Interviewer: The target is RutC, a putative aminoacrylate peracid reductase from bacteria, and the binder is a nanobody of 119 residues.

The target sequence is: MSLTHYDSNARMSQIAIHNGTVYLAGQVPADASADMRGQTEQVLARIDELLGRAGTSKEHLVSAQIWVNDMAEFADMNAAWDAWVTPGRPPVRAAVEAKLAKPEWKVEIMVVAALPEE

The starting nanobody is: QVQLQESGGGLVQPGGSLRLSCAASGFTFSKYIMYWVRQAPEKGLEWVSTISAEDGKPYYKDSVKGRFTVSRDNAKNTLYLQMNSLKPEDAAQYYCATRLRSLNGRLYRGQGTQVTVSS

Here is the predicted structure of the unmutated complex.
């Protein structure tokens, strides 16, 4: 079986790897006192960490799902995203408004990536 | 033919240190991301550490961060794990591993080396 899970608790895993594809759990900011740009930067840094643990990187992103709590701040989220994403290698992406599990969370991002081919 | 051979395990007291080594052959070691994983009796494989191929950037499971250091010597085709401040929960069979294209991202691991921590 080619399915592995890392960083699991009784409810969920942070990382699943299946047939060369890496799935991350949705990531939320650790410090919710930051503004949208700061919260997005925290989430993206955590994604970098988890992708590295899995053996890949943001150069291999396949897809990203982004939830923001207020579309008025969409441009601030994109400012952090655009500074972070690998030039020439952006994933497919959807970004939508949603009420998140905690009201102070402004953003949640869930990504899928490929393992490197070499 | 790909080979990974771990060594350096043994019996250590809590708070002690061990240095594990992994000799690699049969592939271009410097091009492959390497992992340390471990398995305690009746448990599944647990990820411990990753080290990237090119820049040598390390990643660690939270419970070992600050105590374990992964490193690689690409000239010697050798992966290392320095384990300090060992705890009873670190006792396990330790494997070095990589992910091969021919295995569609599945782990390829060696035979392992046993780390025992006893008071």
């Amino acid at each position: 079986m080619s399915l592995t899970h890392y960083d699991s608790n009784a409810r969920m895993s942070q990382i699943a790897i299946h047939n060369g594809t890496v799935y991350l759990a949705g990531q939320v900011p650790a410090d919710a006192s930051a503004d949208m740009r700061g919260q997005t930067e925290q989430v993206l840094a955590r994604i970098d960490e988890l992708l590295g643990r899995a053996g890949t990187s943001k150069e291999h992103l396949v897809s990203a799902q982004i939830w923001v709590n207020d579309m008025a701040e969409f441009a601030d989220m994109n400012a952090a995203w655009d500074a972070w994403v690998t030039p020439g290698r952006p994933p497919v992406r959807a970004a939508v408004e949603a009420k998140l599990a905690k009201p102070e969370w402004k953003v949640e991002i869930m990504v899928v990536a490929a393992l490197p081919e070499e | 033919q790909v080979q990974l051979q771990e060594s350096g395990g043994g019996l250590v007291q809590p708070g002690g240190s061990l240095r594990l080594s992994c000799a690699a052959s049969g592939f271009t070691f410097s091009k492959y991301i390497m992992y340390w994983v471990r398995q305690a009796p009746e448990k599944g494989l647990e990820w411990v550490s990753t080290i990237s191929a090119e820049d040598g950037k390390p990643y660690y499971k939270d419970s070992v961060k600050g105590r374990f250091t992964v490193s690689r010597d690409n000239a010697k085709n050798t992966l290392y794990l320095q384990m300090n401040s060992l705890k009873p929960e670190d006792a396990a069979q330790y494997y070095c591993a990589t992910r091969l294209r021919s295995l569609n991202g599945r782990l390829y691991r060696g035979q392992g080396t046993q780390v025992t921590v006893s008071s």

Where is the site?

Designer: It spans RutC's helical residues Glu49, Gly52, Arg53 and Ala54, strand residues Tyr6 and Ile17, and loops including Gly20, Gly55 and the tail from Leu115 to Glu118. Numbering runs sequentially along each chain, without an antibody scheme. Every structure and outcome here comes from computation rather than measurement.

Interviewer: With the starting nanobody as the baseline, what do R99F and L107V do in its CDR3 loop?

Designer: They are predicted to impair binding. Arg99 hydrogen bonds to target Tyr6 and rests against target Ile17 and Leu115, while Leu107 only grazes Tyr6. Phenylalanine cannot make that hydrogen bond, but the variant has no reliable bound model, and neither substitution can be blamed separately.

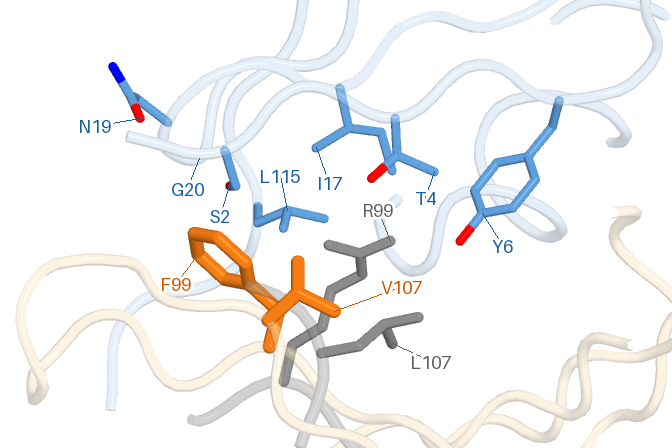
R99F and L107V near target Tyr6, Ile17 and Leu115, with old side chains gray, new ones orange and target residues blue. Here and below, any dashes link polar atoms that lie close in one sampled model; some don't hold up in repeat predictions, and the text doesn't count them.

Interviewer: What about Y32W in CDR1 with R99K?

Designer: This variant is a poorer predicted binder. The nanobody's Tyr32 lies against target Glu118, and tryptophan adds bulk there. Lysine keeps the charge at 99 but lacks arginine's broad hydrogen-bonding tip. Either could matter, though the new contacts are uncertain.

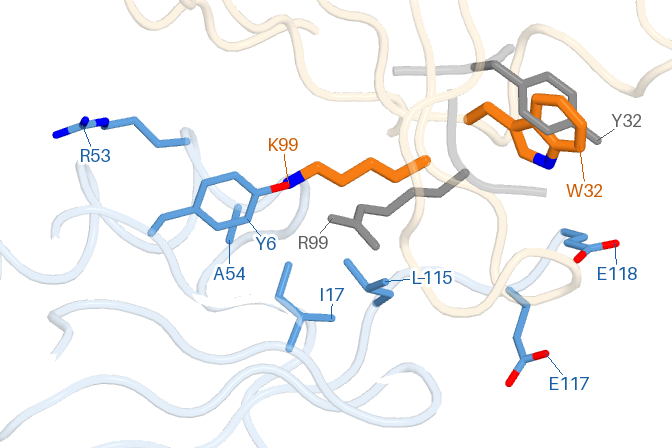
Y32W and R99K with target Tyr6, Ile17, Leu115 and Glu118.

Interviewer: And N104T with R106E, both in CDR3?

Designer: The pair is predicted to impair binding. Asn104 touches target Asn19 and shares a backbone hydrogen bond with target Gly20, while Arg106 meets target Ser2. Branched threonine might alter the loop, and glutamate reverses a charge, but there is no dependable pose to confirm either explanation.

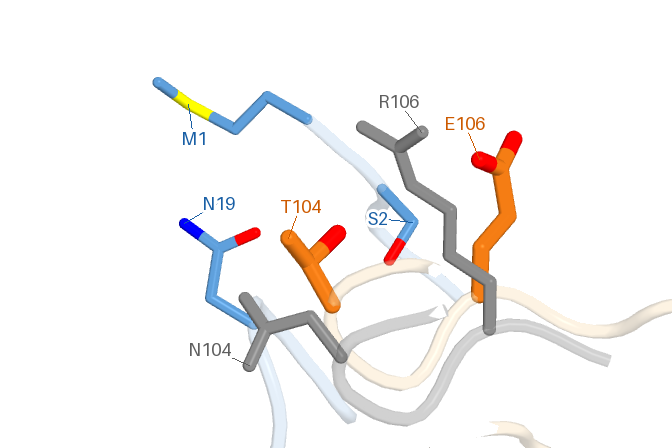
N104T and R106E beside target Met1, Ser2 and Asn19.

Interviewer: How do R101L and R106K fare in that loop?

Designer: They give a poorer predicted binder, with uncertain placement. Leucine cannot reproduce Arg101's salt bridge to target Glu117. That is a plausible cost, although lysine at 106 may also change the contact with target Ser2.

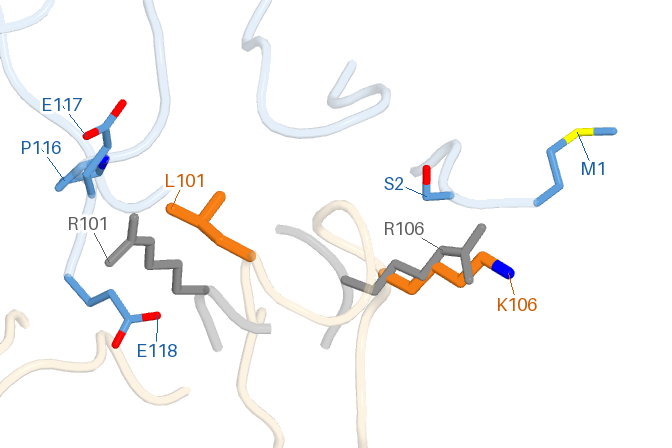
R101L and R106K with target Ser2, Pro116, Glu117 and Glu118.

Interviewer: What happens with Y35L in CDR1 and Y59T in CDR2?

Designer: Together they are predicted to impair binding. Tyr35 covers target Ala54 and Gly55 and hydrogen bonds to the Ala54 backbone. Tyr59 lies across target Glu49, Gly52 and Arg53. No convincing complex emerges, perhaps because shorter side chains cannot cover the helix end as these rings do.

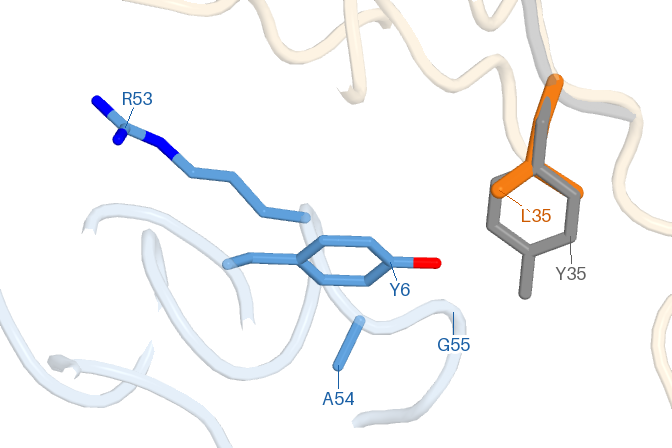
Y35L, laid onto the baseline's pose, near target Arg53, Ala54 and Gly55.

Interviewer: Suppose R99K comes with R106N?

Designer: That is also a poorer predicted binder, without a trustworthy pose. The arginines that reach target Tyr6 and Ser2 both become shorter residues. R99K recurs in unfavorable variants, which casts suspicion on it without isolating it.

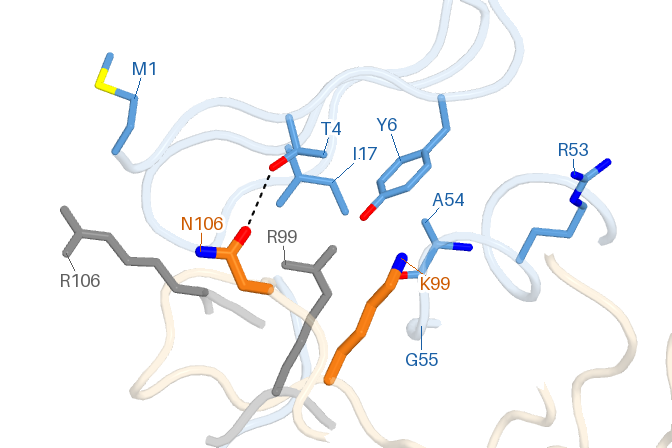
R99K and R106N with target Met1, Thr4, Tyr6 and Ile17.

Interviewer: What of K31D in CDR1 with L103G in CDR3?

Designer: Predicted binding is essentially unchanged, so the baseline stays. Lys31 only brushes target Glu118, and aspartate makes no lasting contact. Neither residue at 103 engages the target steadily, so there seems little to lose.

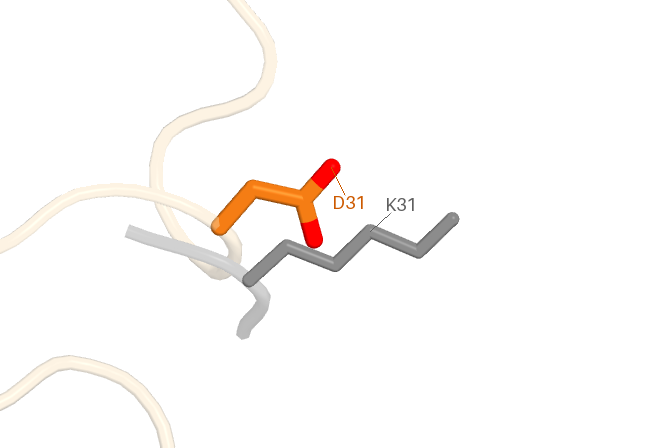
K31D, with no target residue close enough to be drawn.

Interviewer: And R99E alone?

Designer: It is predicted to impair binding. Glutamate is shorter than arginine and oppositely charged, so it probably suits the nonpolar surface of target Ile17 and Leu115 badly, especially near the acidic tail. Its actual placement is unresolved.

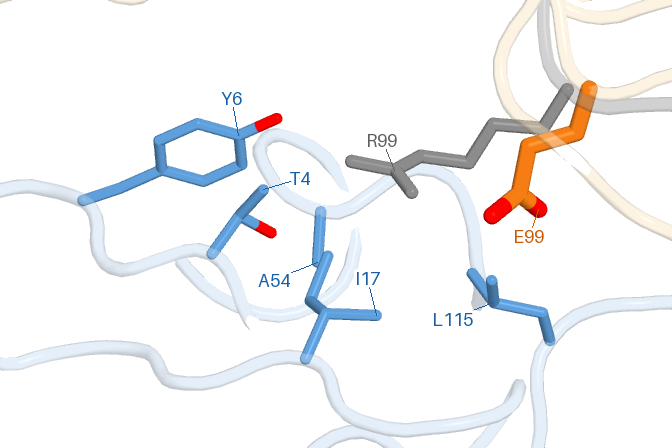
R99E, laid onto the baseline's pose, among target Tyr6, Ile17 and Leu115.

Interviewer: How about I33A in CDR1 with N104S?

Designer: This is a better predicted binder and becomes the baseline. Alanine still touches target Gly55, while serine keeps the backbone bond to target Gly20 and gives up Asn19. Target Arg53 loses its salt bridge to framework Asp62, but also its like-charged neighbor, framework Lys65. Less bulk may let the nanobody settle differently, though the credit cannot be divided.

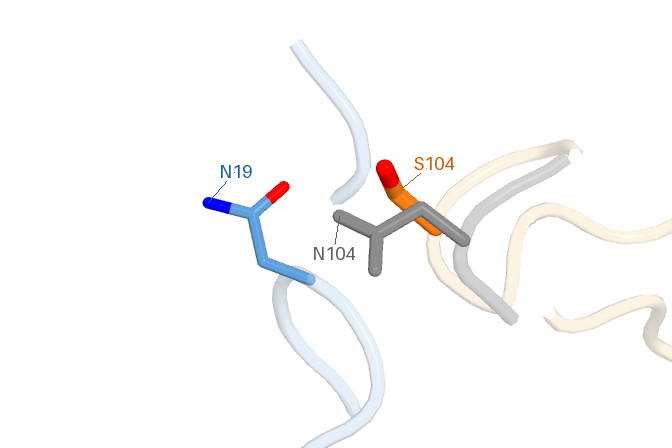
N104S beside target Asn19.

Interviewer: From there, what do Y59V and S104E do?

Designer: They are predicted to impair binding severely, leaving no credible pose. Valine is probably too small to replace the ring over target Glu49, Gly52 and Arg53. Glutamate also brings a charge near target Gly20, so both may contribute.

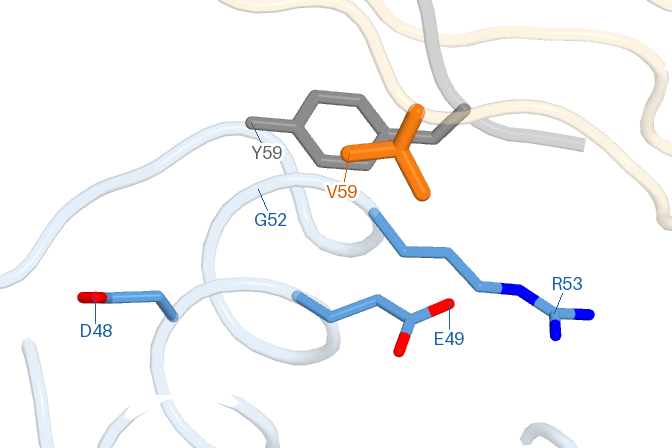
Y59V with target Asp48, Glu49, Gly52 and Arg53.

Interviewer: What about E54K in CDR2 with R99F?

Designer: Predicted binding stays level, and neither is kept. Nanobody position 54 has no stable contact either way. Phe99 loses the hydrogen bond to target Tyr6 but lies against Thr4, Ile17 and Leu115. Elsewhere, the nanobody's Asp62 and Lys65 return to target Arg53, its Arg101 bonds to the target's Leu115 backbone, and its Ser104 loses the Gly20 bond. Nonpolar packing at 99 may therefore suffice in this setting.

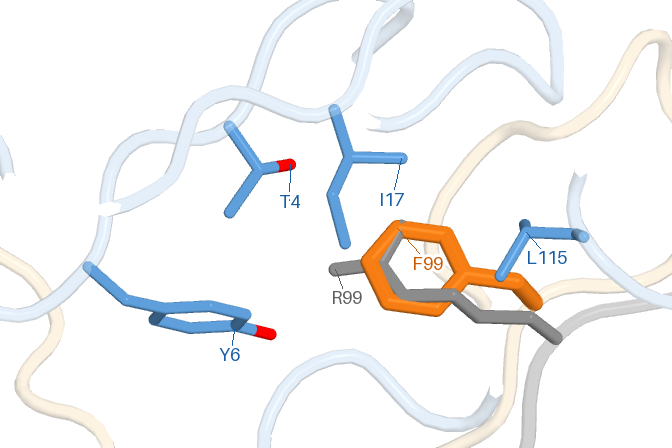
R99F among target Thr4, Tyr6, Ile17 and Leu115.

Interviewer: And R101N by itself?

Designer: The result is a poorer predicted binder. In this baseline Arg101 leans on target Glu117, whereas asparagine holds no steady contact. CDR3 also loses its links to target Gly20 and Ser2, although framework Asp62 regains its salt bridge. A long, positive side chain may help hold the whole loop in place.

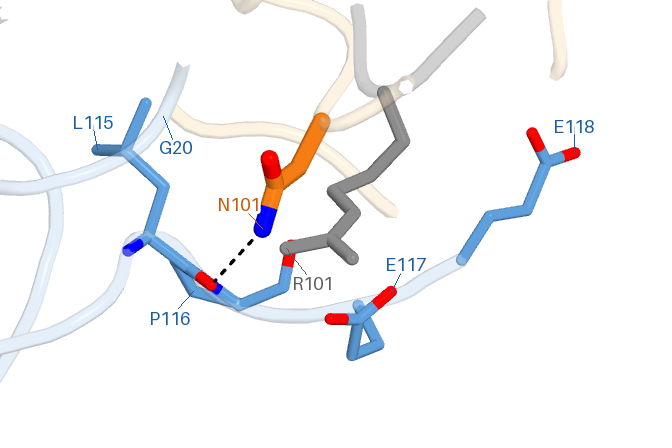
R101N near target Leu115, Pro116, Glu117 and Glu118.

Interviewer: What comes of A33S with Y59A?

Designer: A much poorer predicted binder, with no settled pose. Serine adds polarity against target Gly55, and alanine removes the ring from the target helix. Every variant replacing Tyr59 has lost ground, suggesting that the ring matters, though each carries another substitution.

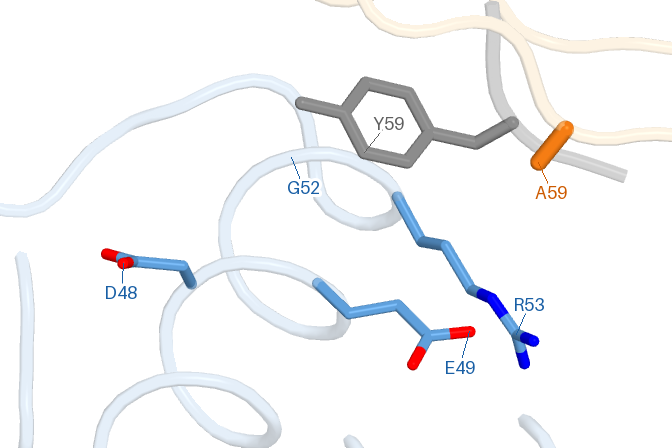
Y59A with target Glu49, Gly52 and Arg53.

Interviewer: What does T50K do in CDR2?

Designer: On its own it is predicted to impair binding sharply. Thr50 sits against target Arg53 and hydrogen bonds to its backbone. Lysine probably crowds that spot and brings like charges together, although the variant cannot be placed with confidence.

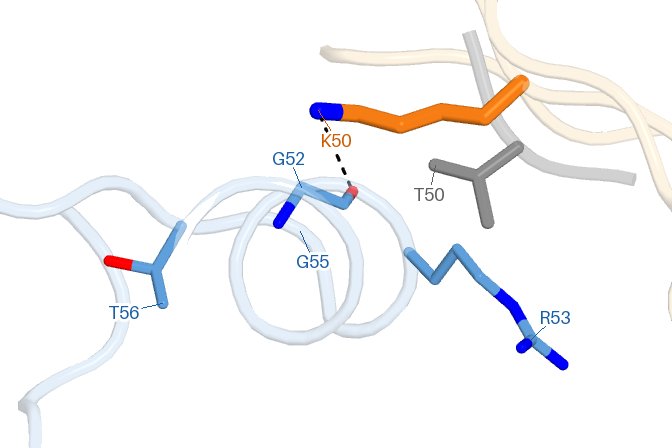
T50K beside target Gly52, Arg53, Gly55 and Thr56.

Interviewer: And Y32H?

Designer: It is predicted to improve binding and joins the baseline. Histidine stays against target Glu118, though tyrosine's hydrogen bond to it disappears. Meanwhile, nanobody Leu100 meets Glu118, and Arg101 gains packing and a hydrogen bond to the backbone at target Leu115. The smaller ring may let the tail fit more closely against CDR3.

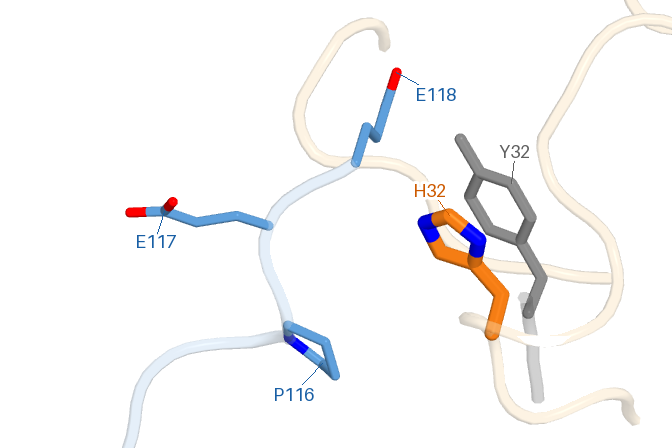
Y32H near target Pro116, Glu117 and Glu118.

Interviewer: What if H32Y is combined with L100N in CDR3?

Designer: That makes a poorer predicted binder. Tyr32 bonds to the backbone of target Glu118, but Asn100 loses leucine's packing there and only skims Leu115 and Pro116. Nanobody Arg101 and Ser102 lose hydrogen bonds to Glu118, while Arg101 gains contacts with target Ala114, Pro116 and Glu117. The tail seems to be held differently, and undoing Y32H could itself explain the loss.

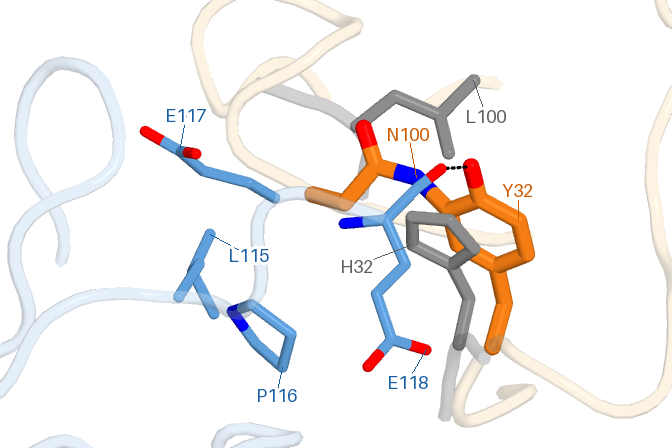
H32Y and L100N along target Leu115, Pro116, Glu117 and Glu118.

Interviewer: How do S104N and G105Y fare in CDR3?

Designer: They are predicted to improve binding, and both are kept. Gly105 makes only glancing contacts, whereas tyrosine settles against target Gly20 and Leu115. Position 104 trades a backbone hydrogen bond to target Ser2 for a faint touch. Nanobody Arg101 leaves Leu115 for a salt bridge with target Glu117, and Leu100 leaves Glu118. Burying the new ring plausibly helps, but no variant isolates it.

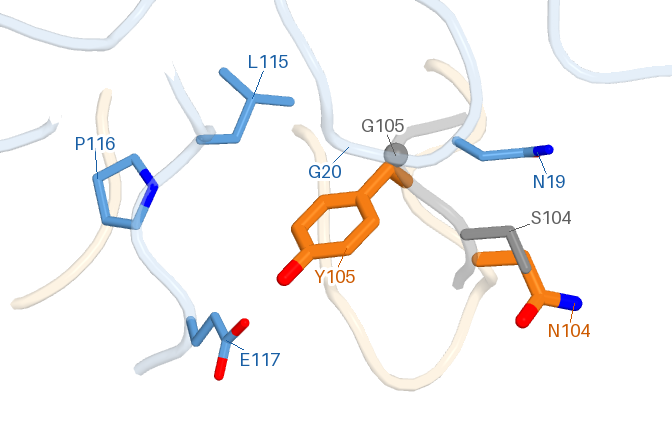
S104N and G105Y near target Asn19, Gly20 and Leu115.

Interviewer: Which design is best overall?

Designer: That one, a far better predicted binder than the start, with a confidently modelled interface. It carries I33A, Y32H and G105Y, with position 104 back to asparagine. In its model, target Glu118 forms a salt bridge with nanobody Lys31, and its backbone hydrogen bonds to His32.

Its sequence is: QVQLQESGGGLVQPGGSLRLSCAASGFTFSKHAMYWVRQAPEKGLEWVSTISAEDGKPYYKDSVKGRFTVSRDNAKNTLYLQMNSLKPEDAAQYYCATRLRSLNYRLYRGQGTQVTVSS

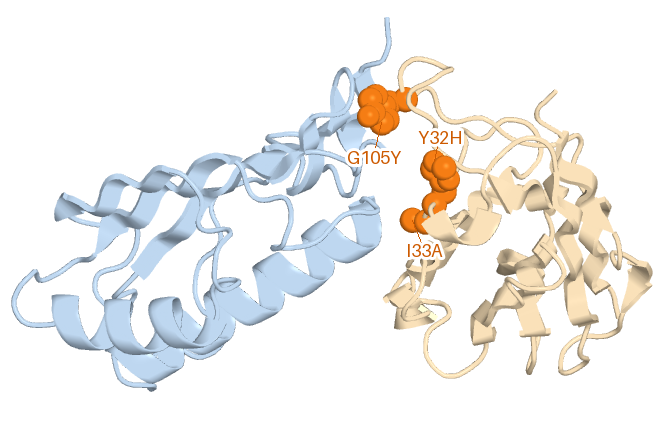
The whole final complex, with the target pale blue, the binder pale orange and side chains that differ from the start as orange spheres.

Interviewer: So what does this target want from a binder?

Designer: At the target's helix end, the predictions favor flat rings and compact neighbors: nanobody Tyr35, Tyr59 and framework Trp47 for coverage, Thr50 for its bond to the target backbone, and perhaps a small residue at 33. Over target Ile17 and Leu115, they favor substantial packing from position 99, preferably arginine, with phenylalanine tolerated in one setting.

Along the acidic tail, they favor histidine at nanobody position 32 and a long, positive arginine at 101, probably helped by a ring at 105 against target Gly20 and Leu115. They argue against lysine at 50, glutamate at 99 and asparagine at 101, and, on the evidence of paired substitutions, against shrinking Tyr59.